# Antibody substitutions against the PB1 domain of auxin response factor 16

The target is the PB1 domain of auxin response factor 16 from Arabidopsis thaliana: TGHCKVFMESDDVGRTLDLSVLGSYEELSRKLSDMFGIKKSEMLSSVLYRDASGAIKYAGNEPFSEFLKTARRLTILTEQG

The starting antibody Fv, numbered sequentially along each chain, is: VH: QVQLVQSGAEVKKPGASVKVSCKGSGYTFKNYAMHWVRQAPGQRLEWIGEIIPYYRSAKYNQKFKGRVTLTVDISASTAYMELSSLRSEDTAVYYCARLRRFPPKENENIWGQGTLVTVSS VL: DVVMTQSPLSLPVTPGEPASISCRSSQSLLYSNGNNYLNWYLQKPGQSPQLLIYGASNRASGVPDRFSGSGSGTDFTLKISRVEAEDVGVYYCMQSKQLPLTFGQGTKVEIK

Predicted structure:
């Protein structure tokens, strides 16, 4: 519970992230930036996830508590393509 | 600089279809949702739908169910809105826009110049 | 759908005087994270809408400080402390809490 797979757009191999230890999108952005070496200020506009119904959403569009409960797989999109 | 540039005005007859294009520049097109909004003469703005280009995943205002299709061509950095079975009340200016429902940044609230679609017999 | 209601719908103003626009939503726009999912836009004559205020009270970049937003839940206000000629146009509130995104009727601000 609270664990999800996080993929870079160009990478077939995901990394595991324990979402339950995070309390905000700010903490998520910092964690992802540290894990992948990505600029924090662009992270939330570039992260997609699936919710429990299979709907695709951008991280940051919903309250963090809803994201935490429903996110199963994250995909980080790169600015350079 | 971020820009959205739309195709030109269209005149259509009832029952026809229209496809409006919206080319994005100055940003990584595939990363950001594209919204479509219309404004009939003298009326309020009305949301049509959104598409997430990376997954080509679209959501639609139920008012337009079955008549609107949103697509993208990522290699051309272009989004398309196609509205079918046109009626006179579909006469409006159609906008594409980069919008985010919880935006901390202004670059996620950029609008195209609008495309007038006129539906007349 | 969330219904957005603006008042007044027409607001003639004298330059230099204040203006105030009300927006009411049929459902609370306040989320459990403490944010109100309410934006204000200005559509100047012949132009596309432009963002003025996001999250009920935050000015977008480049927006003069004479514009301010306030309110929470279902009742919101946009104020212009001293109206200038360039402020004419139609002002819209928009809720972004749920789909479909919905807009108010618009408030036409014009110089009398």
């Amino acid at each position: 519970t609270g664990h999800c797979k996080v993929f870079m757009e160009s990478d077939d191999v995901g990394r595991t992230l324990d979402l339950s230890v995070l309390g905000s999108y700010e903490e998520l952005s910092r964690k992802l930036s540290d894990m992948f070496g990505i600029k924090k200020s662009e992270m939330l506009s570039s992260v997609l996830y699936r919710d429990a119904s299979g709907a695709i959403k951008y991280a940051g569009n919903e309250p963090f508590s809803e994201f935490l409960k429903t996110a199963r797989r994250l995909t980080i999109l790169t600015e350079q393509g | 600089q971020v820009q959205l540039v739309q195709s030109g005005a269209e005149v259509k007859k009832p029952g026809a279809s229209v496809k409006v294009s919206c080319k994005g520049s100055g940003y990584t097109f595939k990363n950001y949702a594209m919204h479509w909004v219309r404004q009939a003469p003298g009326q309020r703005l009305e949301w049509i739908g959104e598409i997430i280009p990376y997954y080509r995943s679209a959501k639609y205002n139920q008012k337009f169910k079955g008549r609107v299709t949103l697509t993208v061509d990522i290699s051309a950095s272009t989004a398309y809105m196609e509205l079918s079975s046109l009626r006179s009340e579909d006469t409006a200016v159609y906008y594409c826009a980069r919008l985010r429902r919880f935006p901390p940044k202004e670059n996620e609230n950029i609008w195209g110049q609008g495309t007038l679609v006129t539906v007349s017999s | 759908d969330v219904v957005m209601t603006q008042s007044p719908l027409s607001l003639p103003v004298t330059p230099g005087e204040p203006a105030s626009i009300s927006c009411r939503s049929s459902q609370s726009l306040l989320y459990s994270n403490g944010n109100n999912y309410l934006n204000w836009y200005l559509q100047k004559p012949g132009q596309s809408p432009q963002l003025l205020i996001y999250g009920a009270s935050n000015r977008a970049s480049g927006v003069p400080d004479r514009f301010s937003g306030s309110g929470s839940g279902t009742d919101f206000t946009l104020k212009i402390s001293r109206v200038e000629a360039e402020d004419v146009g139609v002002y819209y509130c928009m809720q972004s809490k749920q789909l479909p995104l919905t807009f108010g009727q618009g408030t036409k601000v014009e110089i009398k």

All structures and binding effects described here are predicted by computation, and none has been measured at the bench.

1. Heavy K105G, in CDR-H3, is predicted to bind far worse than the starting design, which remains the baseline. Heavy Lys105 has no steady contact with the target, yet the glycine mutant cannot be placed reliably. The contacts do not explain the loss.

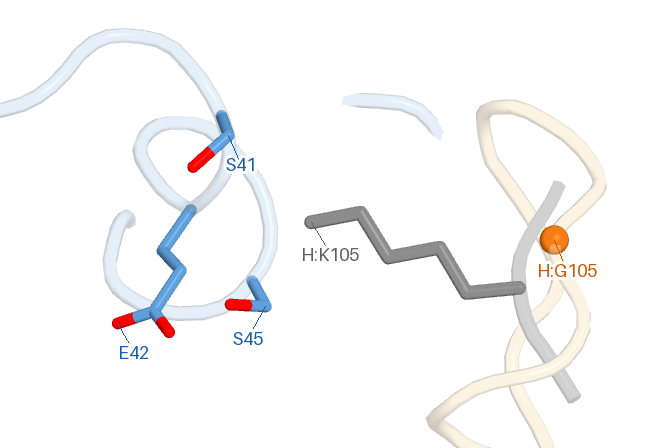
Heavy K105G near target Ser41, Glu42 and Ser45, with the old side chain gray, the new one orange and the target's residues blue. The close-ups each come from a single predicted structure, whose polar contacts are dashed; the discussion ignores those that don't recur across predictions.

2. With heavy P104F/K105G/E106R and light N33D, computed binding goes up. None of the three old CDR-H3 residues holds a steady contact, but now the pose shifts and heavy Phe104 lies against target Tyr25, Ser29, Leu44, Ala59 and Gly60, a largely nonpolar patch suited to an aromatic ring. Heavy Arg106 rests on target Met43 and makes a main-chain hydrogen bond with Leu44. Heavy Gly105 only grazes the target, as does light residue 33 before and after the change. No single substitution can take the credit, although K105G is evidently tolerated in this company. All four enter the baseline.

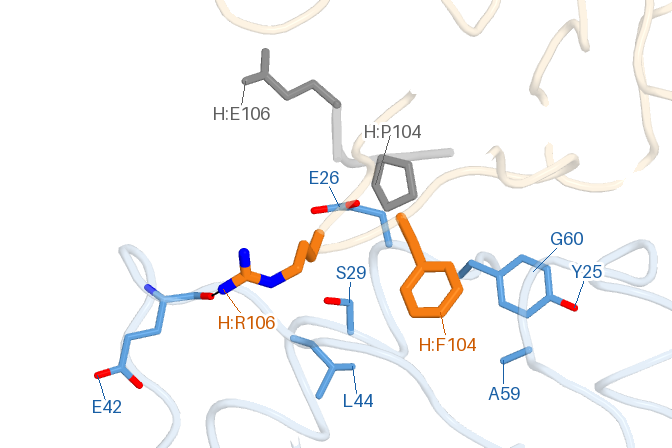
Heavy P104F/E106R with target Tyr25, Ser29, Leu44, Ala59 and Gly60, the old binder superposed on the new pose.

3. Light Y31H, in CDR-L1, sharply reduces predicted binding and is dropped. Light Tyr31 sits against target Pro63 and Ser65 and hydrogen-bonds to the serine, whereas the histidine mutant has no dependable pose. The smaller, more polar ring may cover the proline less well and fall short of where the hydroxyl reaches.

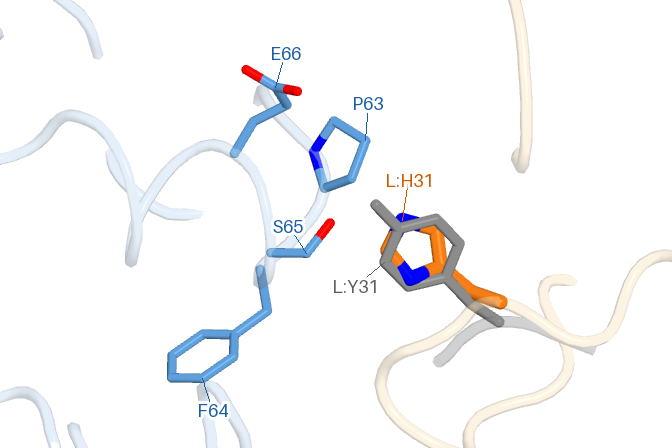
Light Y31H beside target Pro63, Phe64, Ser65 and Glu66, drawn in the baseline pose.

4. The modelled interface improves with heavy L99Q. At this CDR-H3 position leucine makes no lasting contact, while glutamine leans on target Tyr58 and hydrogen-bonds to Asn61. Its amide offers a polar partner that leucine cannot, which plausibly explains the gain. The pose also shifts: heavy Asn31 and Tyr32 gain hydrogen bonds to target Ser45, while heavy Lys30 and Tyr54 give up contacts with target Tyr58. The substitution joins the baseline.

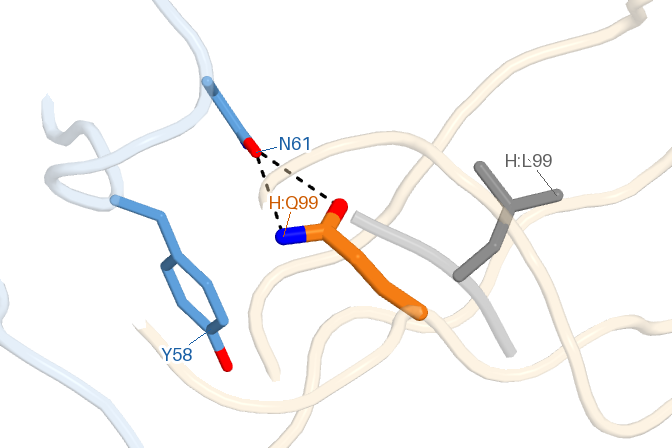
Heavy L99Q with target Tyr58 and Asn61.

5. Heavy F102S sends computed binding steeply down and is not kept. Heavy Phe102, in CDR-H3, nestles among target Tyr25, Leu28, Ser29, Leu44, Ser46, Val47 and Ala59, and its backbone hydrogen-bonds to that of Ser45. Serine merely brushes target Ala59 and Gly60, and is probably too small and polar for this mostly hydrophobic site. New contacts elsewhere, including a salt bridge from heavy Arg101 to target Glu79, do not compensate.

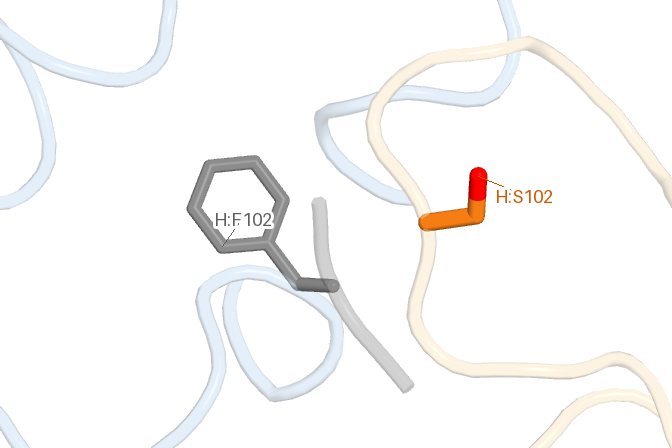
Heavy F102S, with the old binder superposed on the new pose.

6. The heavy G105R mutant is predicted to bind worse, so glycine stays. Glycine only skims target Gly60 and Asn61, whereas arginine lies against Gly60 and hydrogen-bonds to its backbone. However, light Tyr31 loses its packing against target Glu66, and light Asp33 against target Phe64. The local gain may therefore come at the light chain's expense.

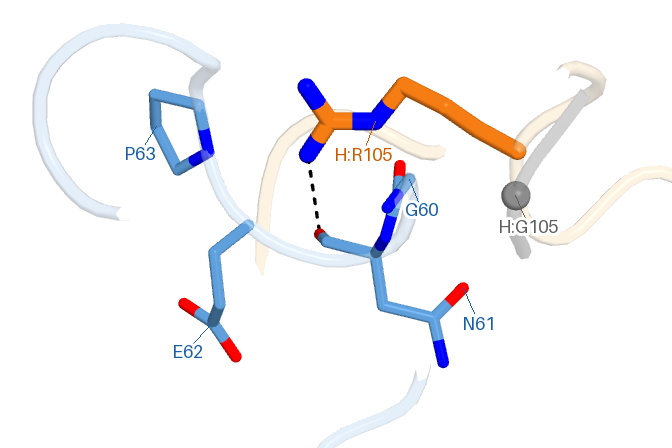
Heavy G105R alongside target Gly60, Asn61, Glu62 and Pro63.

7. Combining heavy E50Q/Y55A/F102V with light Y31F greatly reduces predicted binding, and the baseline stands. With no reliable pose for the mutant, only the old contacts offer clues. Valine shrinks the extensively packed heavy Phe102, alanine removes the heavy Tyr55 ring from target Leu48 and Ile56, and phenylalanine lacks the hydroxyl of light Tyr31, which in this baseline hydrogen-bonds to target Glu66. Heavy Glu50 hardly reaches the target. Any of the four could contribute.

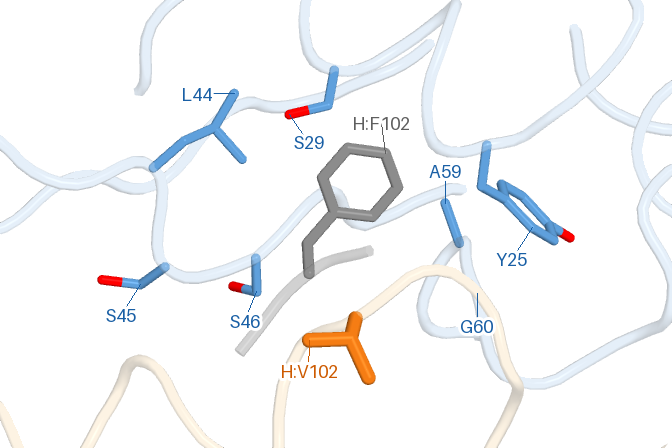
Heavy F102V in the baseline pose, among target residues including Tyr25, Ser29, Leu44 and Ala59.

8. With heavy F102M, the modelled interface deteriorates severely, and phenylalanine is retained. The ring's broad packing and the backbone hydrogen bond to target Ser45 give way to a glancing contact with Ala59. Methionine is large and nonpolar, so this result, taken with the serine mutant, suggests that the site needs the flat, rigid shape of a ring as well as hydrophobicity.

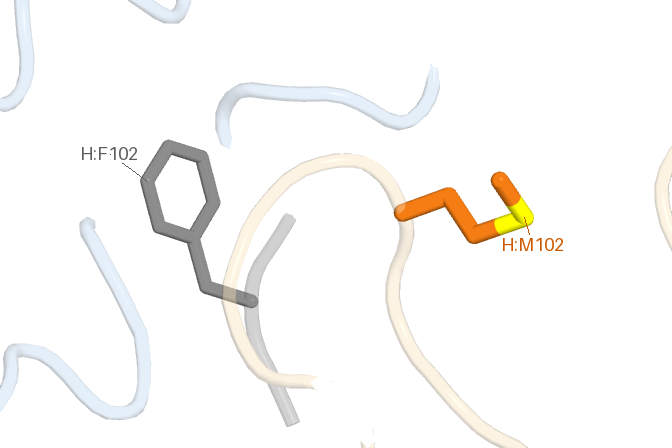
Heavy F102M, with the old binder overlaid on the new pose.

9. Heavy Y54N, in CDR-H2, is predicted to bind much worse and is set aside. Tyrosine spans target Glu9, Leu48 and Leu77. Asparagine hydrogen-bonds to Glu9 but leaves both leucines, and heavy Ser57 and Lys59 lose their hold on target Ile56. One polar bond seems a poor exchange for covering this hydrophobic strand surface.

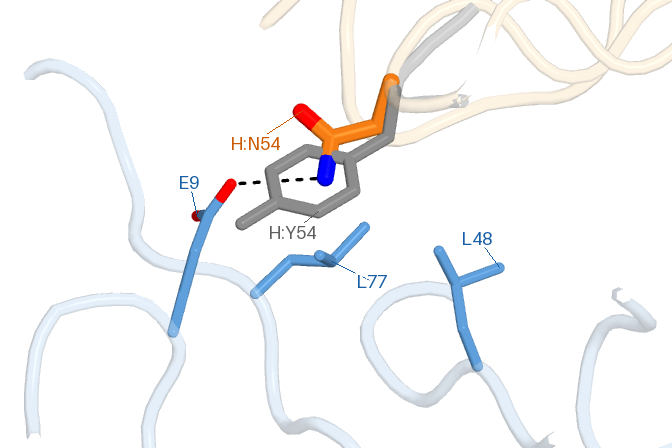
Heavy Y54N with target Glu9, Leu48 and Leu77.

10. Computed binding goes far down with heavy E50A, which is discarded. Heavy Glu50, in CDR-H2, only just reaches target Asn61, and alanine has no steady contact, so direct interactions explain little. Heavy Tyr32 loses its hydrogen bond to target Ser45, and heavy Ser57 and Lys59 come away from target Ile56. The glutamate may help position the antibody's own loops.

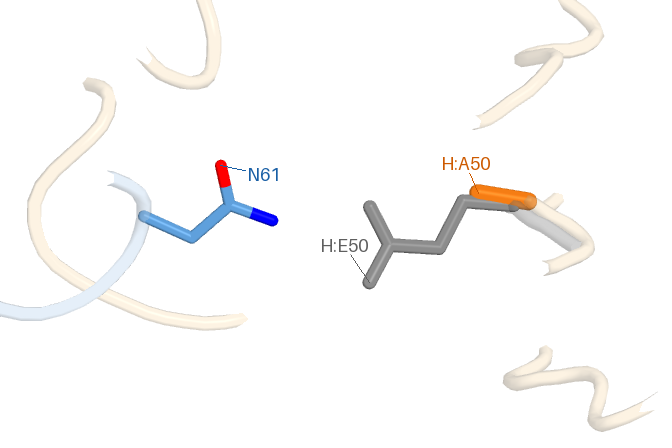
Heavy E50A near target Asn61.

11. For heavy N31D/Q99A/G105T/R106E, predicted binding is greatly reduced, and the baseline is unchanged. The mutant has no trustworthy pose. In the baseline, heavy Asn31 of CDR-H1 hydrogen-bonds through its side chain or backbone to target Ser45, Ser46, Tyr58 and Thr78, and heavy Gln99 engages target Tyr58 and Asn61. Heavy Arg106 now also contacts target Asn61 and forms a salt bridge with Glu62. Reversing that charge could cause repulsion, and aspartate lacks asparagine's side-chain hydrogen-bond donor, but the effects cannot be separated.

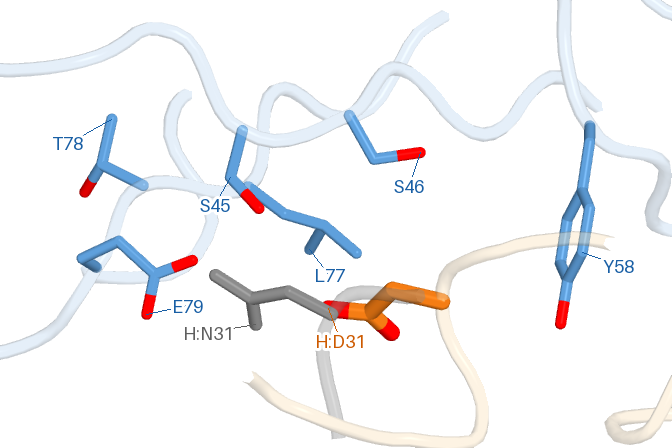
Heavy N31D among target Ser45, Ser46, Tyr58, Leu77, Thr78 and Glu79.

12. Heavy K30L/R101Q/R106G with light S32T is predicted to bind far worse and is not adopted. Its placement on the target is uncertain. In the baseline, heavy Lys30 and Arg106 form salt bridges with target Glu9 and Glu62 respectively, heavy Arg101 lies along target Met43 and Ser45, and light Ser32 hydrogen-bonds to target Ser65. Removing three positive charges from an interface with several target glutamates is a plausible cause, though no substitution is isolated.

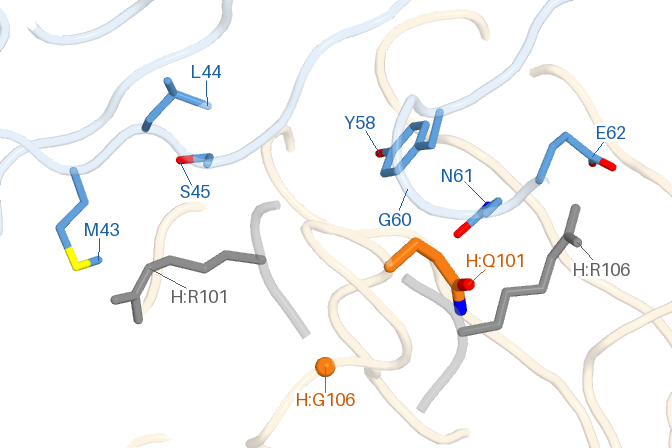
Heavy R101Q/R106G in the baseline pose, near target residues including Met43, Ser45, Asn61 and Glu62.

13. Heavy Y32V/A33L/R106Y plus light Y31F brings a large fall in computed binding, and the baseline holds. No convincing pose emerges. Valine cannot reproduce the side-chain hydrogen bonds from heavy Tyr32 to target Ser45 and Glu79. Heavy Ala33 sits close enough to target Tyr58 to bond through its backbone, so leucine may crowd it. The other two substitutions remove the charge paired with target Glu62 and the hydroxyl facing Glu66, and their share of the loss is unknown.

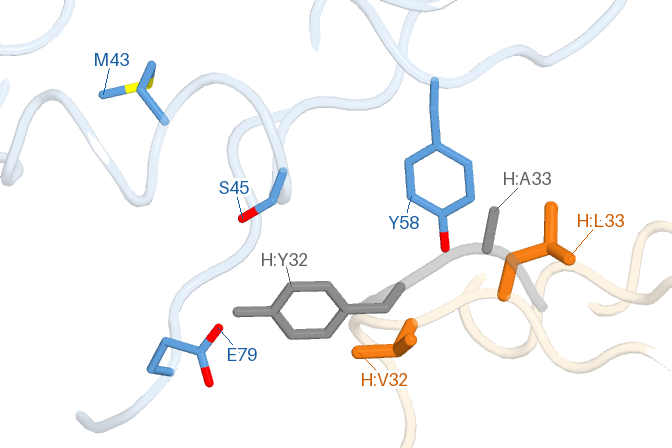
Heavy Y32V/A33L with target Met43, Ser45, Tyr58 and Glu79.

14. Under heavy S57V/Q99L/G105Y/R106E, the modelled interface deteriorates greatly, and none is carried forward. The pose shifts and heavy Tyr105 meets target Lys40, but the other three positions lose their contacts with target Ile56, Tyr58, Asn61 and Glu62. Heavy Ile52 also leaves target Ile56 and Lys57. Reverting heavy Gln99 probably contributes, given mutant 4, but need not account for the whole drop.

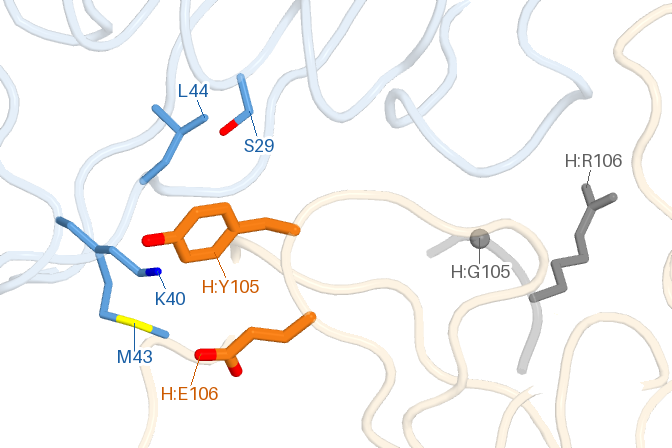
Heavy G105Y/R106E with target Ser29, Lys40, Met43 and Leu44, the old binder superposed on the new pose.

15. Heavy R106P is predicted to bind much worse, so arginine remains. Proline still rests against target Asn61, but the backbone hydrogen bond to that residue and the salt bridge to Glu62 disappear. This fits a residue with neither a charge nor a backbone NH. Its ring may also constrain the loop, and farther away heavy Asn31 and Tyr32 lose contacts with target Ser45.

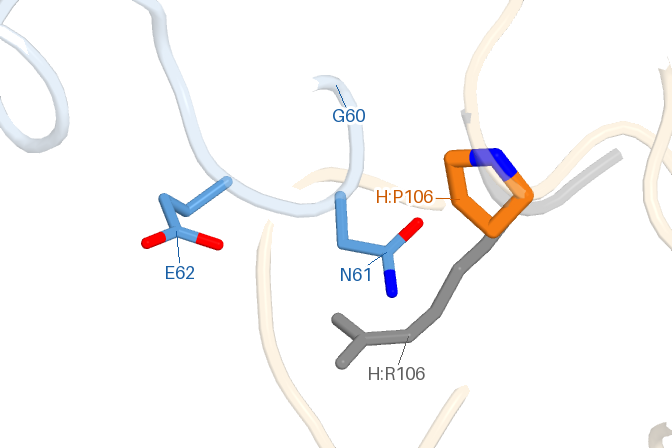
Heavy R106P beside target Gly60, Asn61 and Glu62.

16. Heavy G105K restores the starting residue, and predicted binding is strongly reduced, so the baseline keeps glycine. Like glycine, lysine makes only marginal contact near target Gly60, but hydrogen bonds are lost elsewhere, including that from heavy Arg106 to target Asn61. Together with mutant 6, this suggests that the remodelled loop benefits from glycine's small size or backbone freedom. The preference depends on context, since the original loop favors lysine in mutant 1.

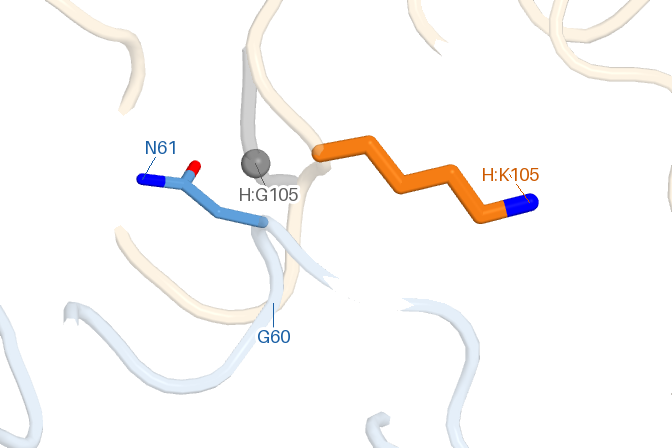
Heavy G105K near target Gly60 and Asn61.

The best design is mutant 4, which carries heavy L99Q/P104F/K105G/E106R and light N33D. It is predicted to bind far better than the starting antibody, with moderate confidence in the modelled interface.

Its sequence is: VH: QVQLVQSGAEVKKPGASVKVSCKGSGYTFKNYAMHWVRQAPGQRLEWIGEIIPYYRSAKYNQKFKGRVTLTVDISASTAYMELSSLRSEDTAVYYCARQRRFPFGRNENIWGQGTLVTVSS VL: DVVMTQSPLSLPVTPGEPASISCRSSQSLLYSDGNNYLNWYLQKPGQSPQLLIYGASNRASGVPDRFSGSGSGTDFTLKISRVEAEDVGVYYCMQSKQLPLTFGQGTKVEIK

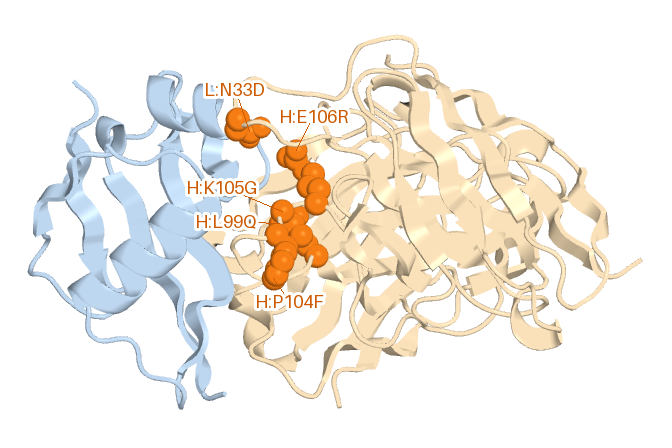
The whole final complex, with the target pale blue, the binder pale orange and the side chains that differ from the start as orange spheres.

Against this target, the predictions favor aromatic side chains on two hydrophobic patches: heavy Phe102 among target Tyr25, Leu28, Leu44, Val47 and Ala59, and heavy Tyr54 and Tyr55 across target Leu48, Ile56 and Leu77. They also favor tyrosine at light position 31, over target Pro63. Heavy Phe104 is not among the final steady contacts, so its own value is uncertain.

Around these rings, the models favor matched polar partners. Heavy Asn31 and Tyr32 bond to target Ser45, while the small heavy Ala33 and the amide-bearing heavy Gln99 meet target Tyr58, the glutamine also bonding to Asn61. Positive heavy Lys30 and Arg106 pair with target Glu9 and Glu62.

The predictions argue against trading the rings at heavy 54 and 102 for small or flexible side chains, putting proline at heavy 106, or placing a long basic residue at heavy 105 in the remodelled loop. They also caution against treating residues with little contact as free to change, since heavy Glu50 and Gly105 scarcely meet the target, yet every single substitution tried at either lowers the final design's computed binding.